# Mutations in a minibinder designed against a Streptomyces allene oxide cyclase barrel-like protein

The target was a Streptomyces protein containing an allene oxide cyclase barrel-like domain, and its sequence may represent only one domain of the full protein. The binder was a 75-residue helical miniprotein.

Target: MLRIRARQLSAALTTVAMAMTATSVLTFTAQAAAPAPEAESKADSKVKVLNWLAHKHSDTMASSLRKGADWMSYAYLYEFKKGKRGKKIGDATAHCSAVEVTPDAVVAQCQSVLRTDHGSITLSGTVDHRRSCSYGGDAAITGGTGKYSDAEGQAEAVFYGDYAKLRITLDD

Starting binder: MSEESRKALEDLQRKYSAYIDGSGSADDLVAAIRAVKAQEDFDADDVREQFEFALEDDVSDEDKDDLLKALEDIQ

Folding the sequences together gives this model.
């Protein structure tokens, strides 16, 4: 197990890397539920946060990857409430390509579709894939359908075990 | 990292997944965290940080106390 979060400002420290200040962001992330600063946060009235959970059902990832290999995955999508899997709301697909391969990690570029009964969200991002520890990445929202047809913003994903915690921040 | 350390981390991932889906207990998850601590080659700060981030928003107050205490015991 490597110091993914401290050494890899991309995948393992996805939420920390978005803030780009490891020490300060980790402290603020631990206190994320604390009251927001009083100053000028009313611009956030247009921001909506979705907390979803993807449970991987299957993938085509080979046990040994080479640069340029690709794989696809399929997952069931759930609400994520109180640290637990909630109601099933849809499914998700991903297609990833290995851009760099090291003994410790695979740097992959991924595109995903999160599909619900109300519409879909498309994502594009880079992750450091690791088998034995958490990994993740930030993704741009590249589009949507239905309820999400005007979707803009970003998603943060943390993969651990059979689940990915997805925090989707919709901007206007 | 040794094979024993890797197996302990994989077991921790399984216990986390079971906790998240409601089929596993917080007590089993605490035990898995402490089993990781027993391994010589673990980076305790890295494990704690990954795990705390995964649980930061939505864990019951009772479970959170037990889990955080187990994570703080990791050296």
């Amino acid at each position: 197990m490597l110091r993914i979060r401290a050494r890899q400002l991309s995948a393992a420290l996805t939420t920390v890397a978005m803030a780009m200040t490891a020490t300060s962001v980790l402290t603020f992330t631990a206190q994320a539920a604390a009251p927001a600063p009083e100053a000028e946060s009313k611009a956030d009235s247009k921001v909506k946060v979705l907390n979803w959970l993807a449970h991987k059902h299957s993938d085509t990832m080979a046990s040994s990857l080479r640069k340029g290999a690709d794989w696809m995955s399929y997952a069931y999508l759930y609400e994520f409430k109180k640290g637990k899997r909630g109601k099933k709301i849809g499914d998700a697909t991903a297609h990833c390509s290995a851009v760099e391969v090291t003994p410790d990690a695979v740097v992959a570029q991924c595109q995903s579709v999160l599909r619900t009964d109300h519409g879909s969200i498309t994502l594009s991002g880079t992750v450091d894939h690791r088998r034995s520890c958490s990994y993740g990445g930030d993704a741009a929202i590249t589009g949507g359908t239905g309820k999400y047809s005007d979707a803009e913003g970003q998603a943060e994903a943390v993969f651990y075990g059979d689940y990915a915690k997805l925090r989707i921040t919709l901007d206007d | 990292m040794s094979e024993e350390s890797r197996k302990a981390l994989e077991d921790l991932q399984r216990k986390y997944s079971a906790y998240i889906d409601g089929s596993g207990s917080a007590d089993d998850l605490v035990a898995a965290i402490r089993a990781v601590k027993a391994q010589e080659d673990f980076d305790a700060d890295d494990v704690r940080e990954q795990f705390e981030f995964a649980l930061e928003d939505d864990v019951s107050d009772e479970d959170k106390d037990d889990l955080l205490k187990a994570l703080e015991d990791i050296q």

The site centered on the target's strand residues Val158, Tyr160 and Tyr163. On one side lay the target's Leu53, Phe80 and Gly83 to Arg85, and on the other its loop from Ser132 to Ser134. The starting binder met this surface with helix 1, helix 3 and the loop after helix 3.

All structures and binding outcomes described here were computationally predicted, not measured. Each trial was made on, and compared with, the best design up to that point, called the template.

## Trial 1: glutamine 13 to serine, glutamate 49 to asparagine

Gln13, in binder helix 1, hydrogen-bonded to the backbone of target Ser132 and lay against target Tyr160 and Gly161. Glu49, in helix 3, only grazed target Leu13. The pair of mutations was disfavored by the calculation, and no reliable binding mode emerged. Serine may have been too short to span the same contacts, but the two changes were not separated.

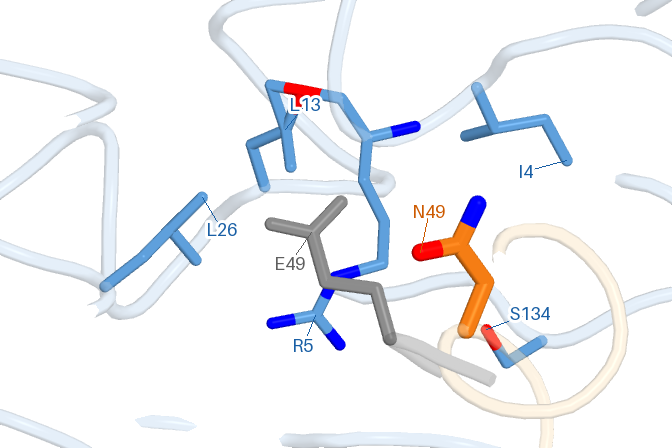
Glutamate 49 to asparagine near target Arg5, Leu13 and Leu26, with the old side chain gray, the new one orange and target residues blue. Dashes in these pictures mark polar contacts in a single prediction; only those that persist from model to model count as bonds in the text.

## Trial 2: glutamine 50 to asparagine

Gln50, in binder helix 3, rested on target Cys133 and hydrogen-bonded to the backbone of target Ser134. The calculation disfavored its replacement by asparagine and could not place the variant with confidence. Asparagine keeps the amide but is one methylene shorter, which suggested that reach mattered here.

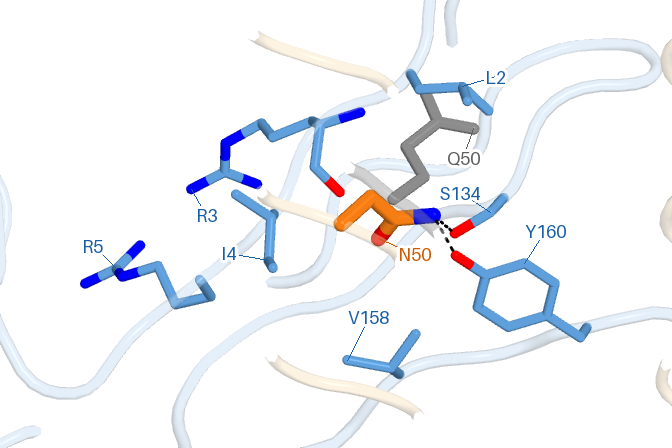
Glutamine 50 to asparagine, with target Ser134, Val158 and Tyr160.

## Trial 3: arginine 6 to leucine, glutamine 50 to lysine

Arg6, in binder helix 1, made marginal contact with target Ser132, while Gln50 engaged target Cys133 and Ser134. This variant was disfavored, and its position on the target was uncertain. One mutation removed a positive charge and the other added one; neither could be singled out as the cause.

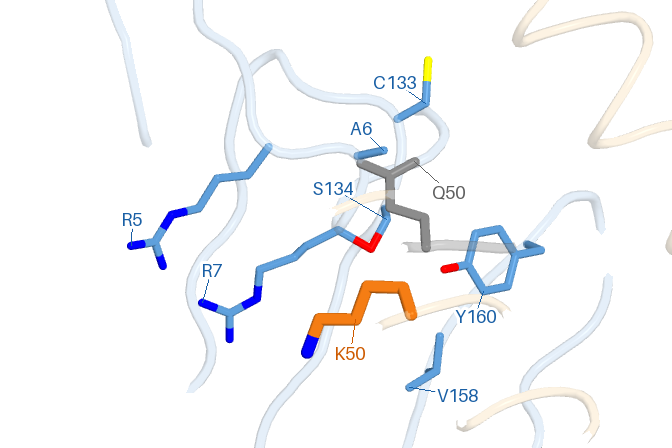
Glutamine 50 to lysine, with target Cys133, Ser134, Val158 and Tyr160.

## Trial 4: glutamate 56 to tryptophan

Glu56, in the binder loop after helix 3, lightly touched target Lys165. Tryptophan was disfavored by the calculation, which found no dependable pose. A bulky indole may have been hard to accommodate at this polar edge of the site.

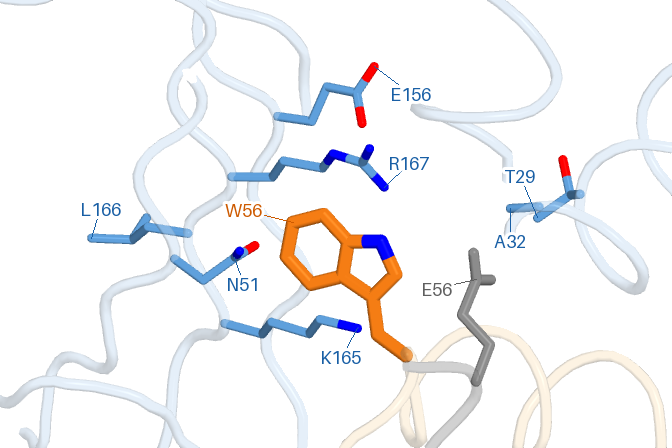
Glutamate 56 to tryptophan, with target Glu156, Lys165 and Arg167.

## Trial 5: glycine 22 to aspartate

Gly22, in the loop after binder helix 1, had no persistent contact with the target. On this template the calculation disfavored aspartate, and the complex was poorly defined. The contacts offered no explanation.

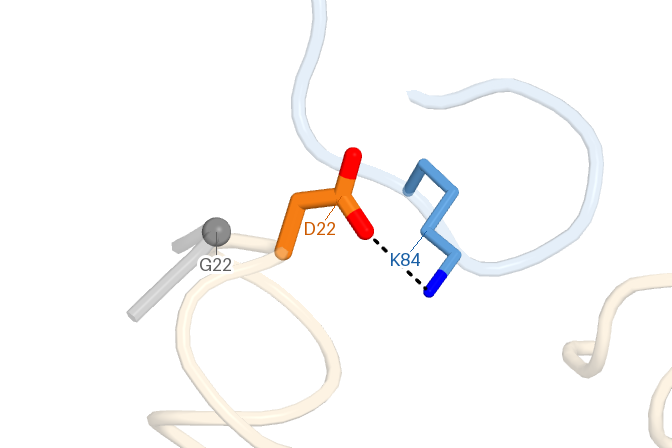
Glycine 22 to aspartate, with target Lys84.

## Trial 6: tyrosine 19 to lysine

Tyr19, near the end of binder helix 1, leaned on target Lys84. The mutation was disfavored and left no convincing pose. An aromatic ring can lie along the hydrocarbon part of a lysine, so the replacement probably gave up packing while bringing two positive charges together.

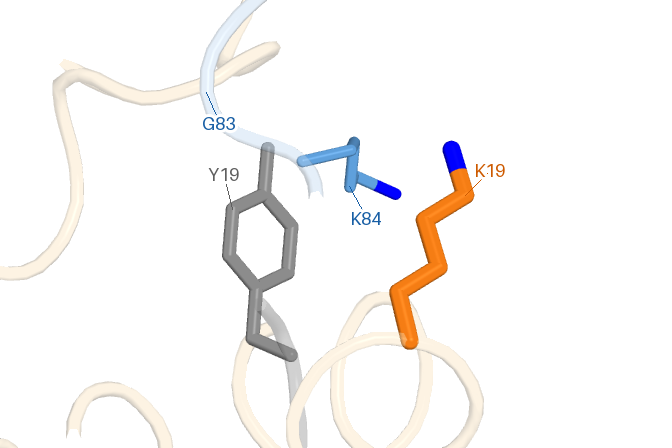
Tyrosine 19 to lysine, with target Gly83 and Lys84.

## Trial 7: aspartate 43 to tyrosine, aspartate 57 to lysine

Both positions lay in binder loops. Asp43 made no regular contact with the target, and Asp57 brushed target Lys165 and Arg167. The calculation disfavored the combination, giving no trustworthy arrangement of the two chains. Charge reversal beside two basic residues was a plausible cause, although the tyrosine may have contributed.

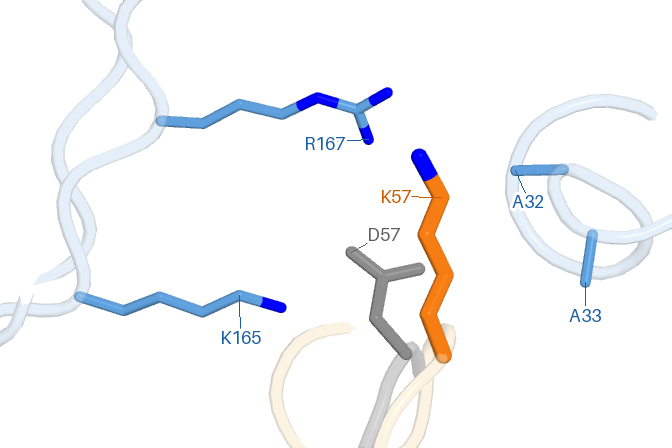
Aspartate 57 to lysine, with target Lys165 and Arg167.

## Trial 8: glutamate 10 to aspartate, aspartate 21 to serine, glutamate 49 to alanine

In binder helix 1, Glu10 had no stable contact and Asp21 lay against target Arg85; Glu49 of helix 3 skimmed target Leu13. Together the mutations were disfavored, and the binder could not be docked reliably. Losing two acidic groups may have suited this basic surface poorly, but their individual effects were unresolved.

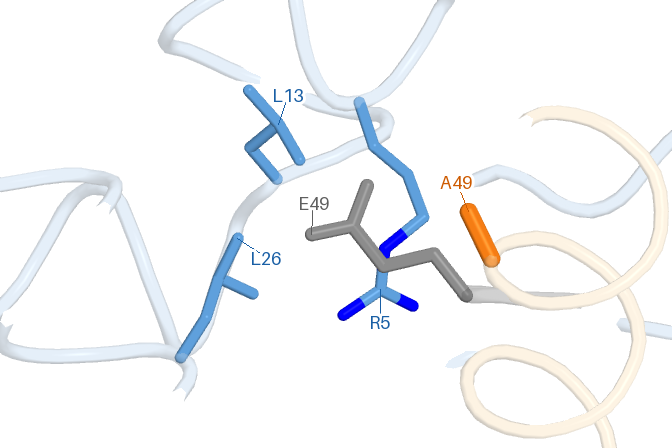
Glutamate 49 to alanine, with target Arg5, Leu13 and Leu26.

## Trial 9: alanine 54 to phenylalanine

Ala54, in binder helix 3, was in faint contact with target Lys165. Phenylalanine was disfavored by the calculation and produced no well-defined complex. There may have been too little room for a ring where the helix approached the target's strands.

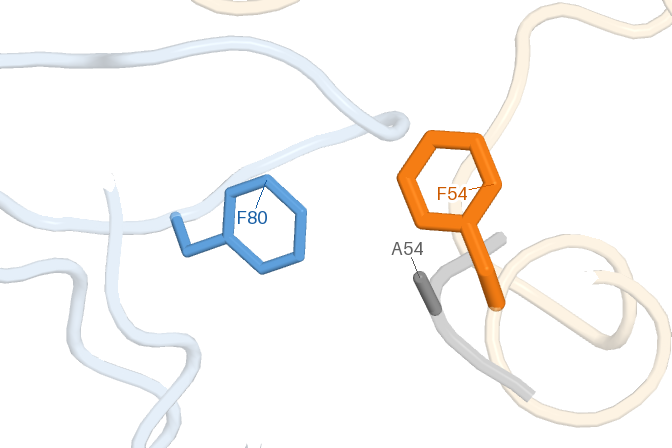
Alanine 54 to phenylalanine, with target Phe80.

## Trial 10: tyrosine 19 to isoleucine, aspartate 45 to glutamine, glutamate 49 to tryptophan

Binder Tyr19 rested on target Lys84. In helix 3, Asp45 had no lasting contact and Glu49 just reached target Leu13. The calculation disfavored this set and did not settle on a pose. As in trial 6, loss of the ring at position 19 may have mattered, though two negative charges were also removed.

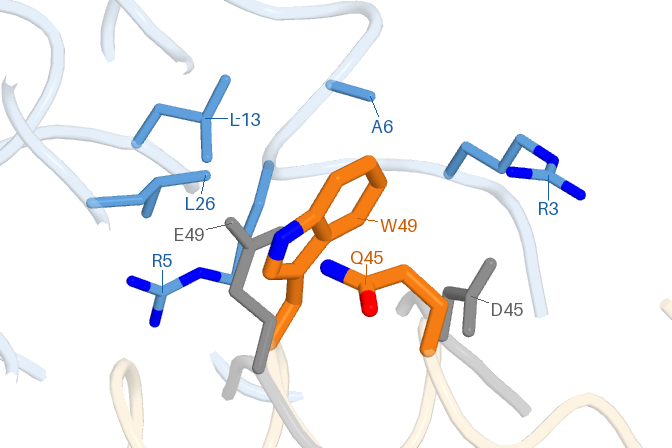
Glutamate 49 to tryptophan and aspartate 45 to glutamine, with target Arg3, Arg5, Ala6 and Leu13.

## Trial 11: phenylalanine 51 to tyrosine

Phe51, in binder helix 3, packed against target Tyr160. Tyrosine was strongly favored by the calculation, and the variant became the template.

The new ring still lay on target Tyr160, but the binder shifted. Binder Met1 gained contact with target Ser132, Gln50 reached target Val158, and Gln13 hydrogen-bonded to the backbone of target Gly161. Hydrogen bonds from binder Ser17 and Gln50 to the backbones of target Asp162 and Ser134, respectively, were lost. The added hydroxyl had no identified partner on the target, so it may have acted indirectly, by changing how the binder was seated.

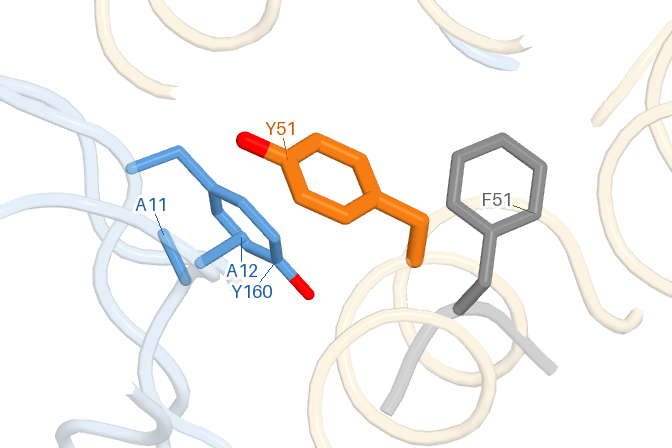
Phenylalanine 51 to tyrosine, with target Ala11, Ala12 and Tyr160.

## Trial 12: glutamate 10 to isoleucine, glutamine 13 to methionine

In binder helix 1, Glu10 remained without a steady partner, whereas Gln13 lay on target Tyr160 and Gly161 and hydrogen-bonded to the latter's backbone. The calculation strongly disfavored the pair, and no credible pose remained. Methionine approximates the length of glutamine but lacks its amide. With trial 1, this suggested a need for both reach and polarity, although position 13 was never changed alone.

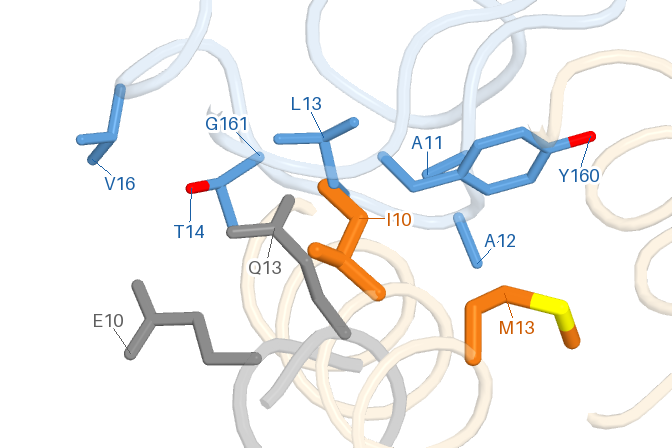
Glutamine 13 to methionine and glutamate 10 to isoleucine, with target Leu13, Tyr160 and Gly161.

## Trial 13: lysine 7 to glutamine

Lys7, in binder helix 1, made no consistent contact with the target. The calculation was essentially indifferent to the mutation, and the template was retained. Glutamine also stayed clear of the target, as expected of a tolerant position outside the interface.

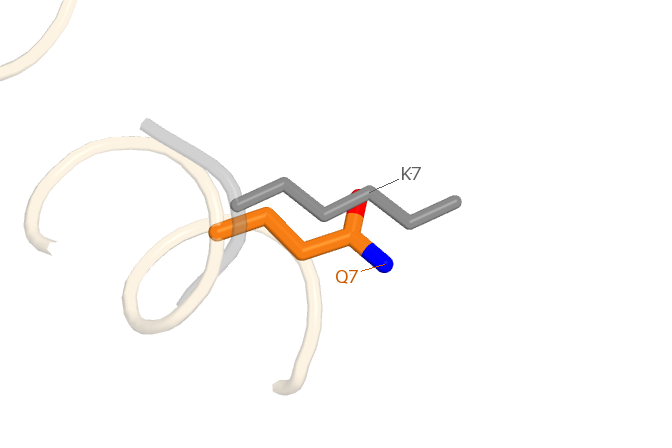
Lysine 7 to glutamine, with no target residue near enough to be drawn.

## Trial 14: isoleucine 33 to phenylalanine

Ile33, in binder helix 2, had no sustained contact with the target. Phenylalanine was favored by the calculation and was carried forward. It did not engage the target either, but the pose moved, and binder Ser60 gained a backbone-to-backbone hydrogen bond with target Lys82. The larger side chain may have adjusted packing among the binder's helices, an effect the interface contacts could not establish.

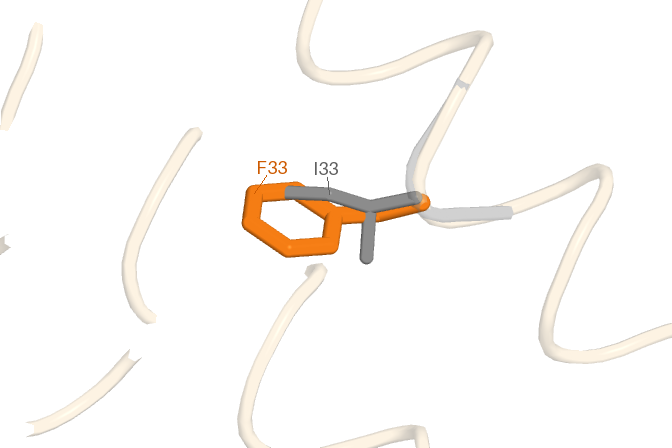
Isoleucine 33 to phenylalanine, with no target residue within drawing distance.

## Trial 15: glutamine 50 to lysine, glutamate 56 to lysine, valine 59 to leucine

In this template, binder Gln50 lay on target Ser134 and hydrogen-bonded to its backbone, while its own backbone bonded to target Tyr160. In the loop after helix 3, Glu56 formed a salt bridge with target Arg167, and Val59 grazed target Lys82 and Gly83. The calculation favored the three mutations together, and all entered the template.

The pose shifted again. Lys50 lay across target Val158 and Tyr160, kept the backbone bond to Tyr160 and added a hydrogen bond to the backbone of target Phe159. Its long hydrocarbon chain and terminal amine appeared suited to crossing a hydrophobic patch and reaching a carbonyl. Lys56 lost the salt bridge and rested on target Arg167 despite their like charges, with its backbone hydrogen-bonded to target Lys165. Leu59 remained peripheral. No single mutation could be credited, and because Lys50 was also part of the disfavored trial 3, any benefit from it may have depended on context.

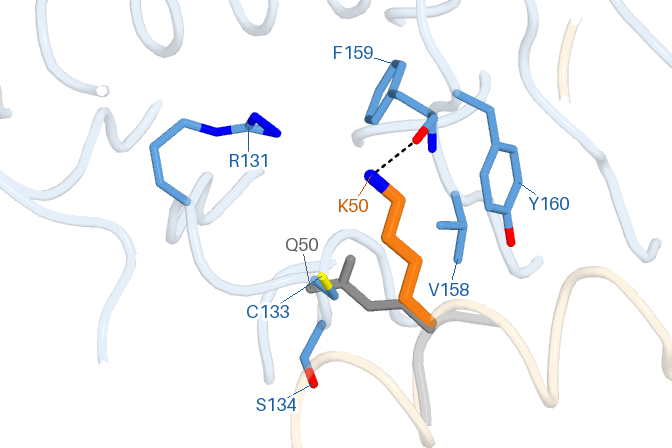
Glutamine 50 to lysine, with target Ser134, Val158, Phe159 and Tyr160.

## Trial 16: lysine 15 to alanine, glycine 22 to aspartate

Neither Lys15, in binder helix 1, nor Gly22, in the following loop, held a contact with the target. The double mutant was favored by the calculation and replaced the template.

Ala15 remained outside the interface, while Asp22 lay against target Lys84 and formed a salt bridge with it. Nearby, the backbone of binder Tyr19 hydrogen-bonded to target Lys84, and Ile20 gained packing on target Arg85. Binder Asp21 exchanged packing on target Tyr163 for a hydrogen bond, and Asp46 and Asp57 lost contact with target Cys133 and Asn51, respectively. The salt bridge was a plausible source of the gain. However, Asp22 alone had been disfavored in trial 5, so the intervening mutations or Ala15 may have been needed.

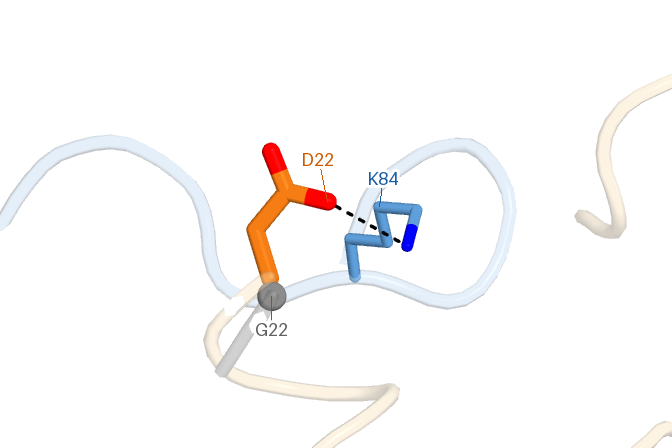
Glycine 22 to aspartate, with target Lys84.

## Trial 17: aspartate 57 to glutamate

Asp57, in the binder loop after helix 3, now formed a salt bridge with target Arg167. Glutamate was strongly disfavored by the calculation, and the binder no longer had a dependable pose. Because the charge was conserved, the extra methylene probably disturbed the salt bridge geometry or the shape of the loop.

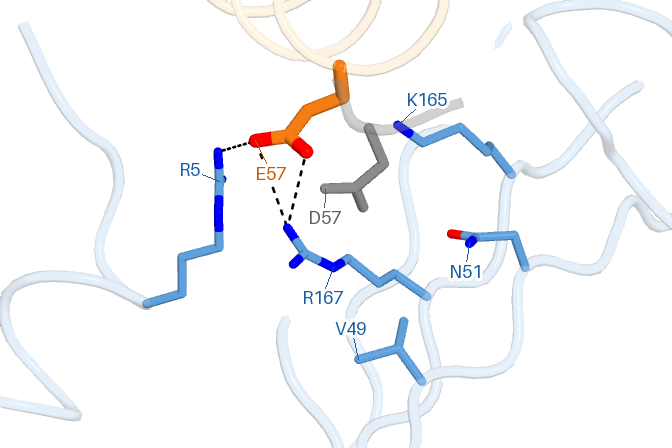
Aspartate 57 to glutamate, with target Asn51, Lys165 and Arg167.

## Final design

The best design was the product of trial 16. It carried Ala15, Asp22, Phe33, Lys50, Tyr51, Lys56 and Leu59, was strongly favored over the starting binder, and had a confidently predicted interface.

Final binder: MSEESRKALEDLQRAYSAYIDDSGSADDLVAAFRAVKAQEDFDADDVREKYEFALKDDLSDEDKDDLLKALEDIQ

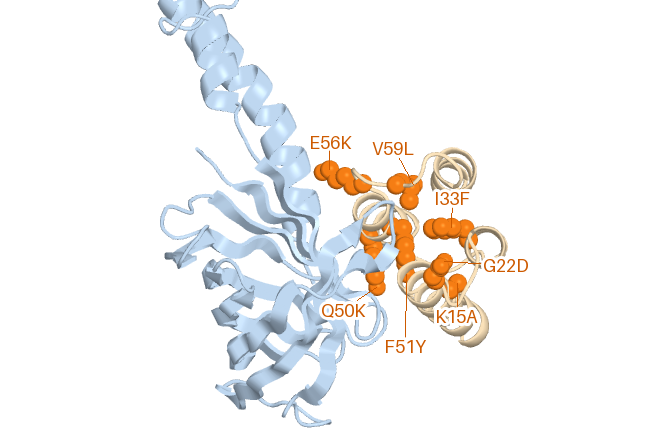
The final complex, with the target pale blue, the binder pale orange and side chains that differ from the start shown as orange spheres.

## What the predictions favored against this target

The modelled interface was organized around target Tyr160, contacted by binder Gln13, Tyr16, Ser17, Lys50, Tyr51 and Ala54. The predictions favored tyrosine over phenylalanine at binder position 51 and a small residue at 54. Long side chains with polar tips appeared to suit positions 13 and 50, although the evidence for Gln13 and Lys50 came from combined mutations.

Hydrophobic packing flanked this center. Binder Ile20 lay on target Leu53, Phe80, Arg85 and Tyr163, and binder Phe53 on target Glu156, Val158, Lys165 and Arg167. Neither was mutated, so their importance was inferred from the model. Binder Tyr19 covered target Gly83 and Lys84, and both variants lacking this ring were disfavored. The backbones of binder Ile20 and Asp58 also paired with the target's backbone at Arg85 and at Lys82 and Gly83, respectively.

The basic rim was met by acidic binder residues: Asp22 at target Lys84, Asp46 at target Arg3 and Arg130, and Asp57 at target Arg167. Charge alone was an incomplete guide, since position 57 preferred aspartate to glutamate, Asp22 was favored only in a later combination, and Lys56 was tolerated beside an arginine.

The predictions argued against shortening binder residue 50, placing lysine at 19, lengthening Asp57, or introducing large rings at 54 or 56. Those results, apart from the one at 57, came from the starting binder and may not transfer to a shifted pose. Positions outside the interface could also matter, as the preference for phenylalanine at 33 showed.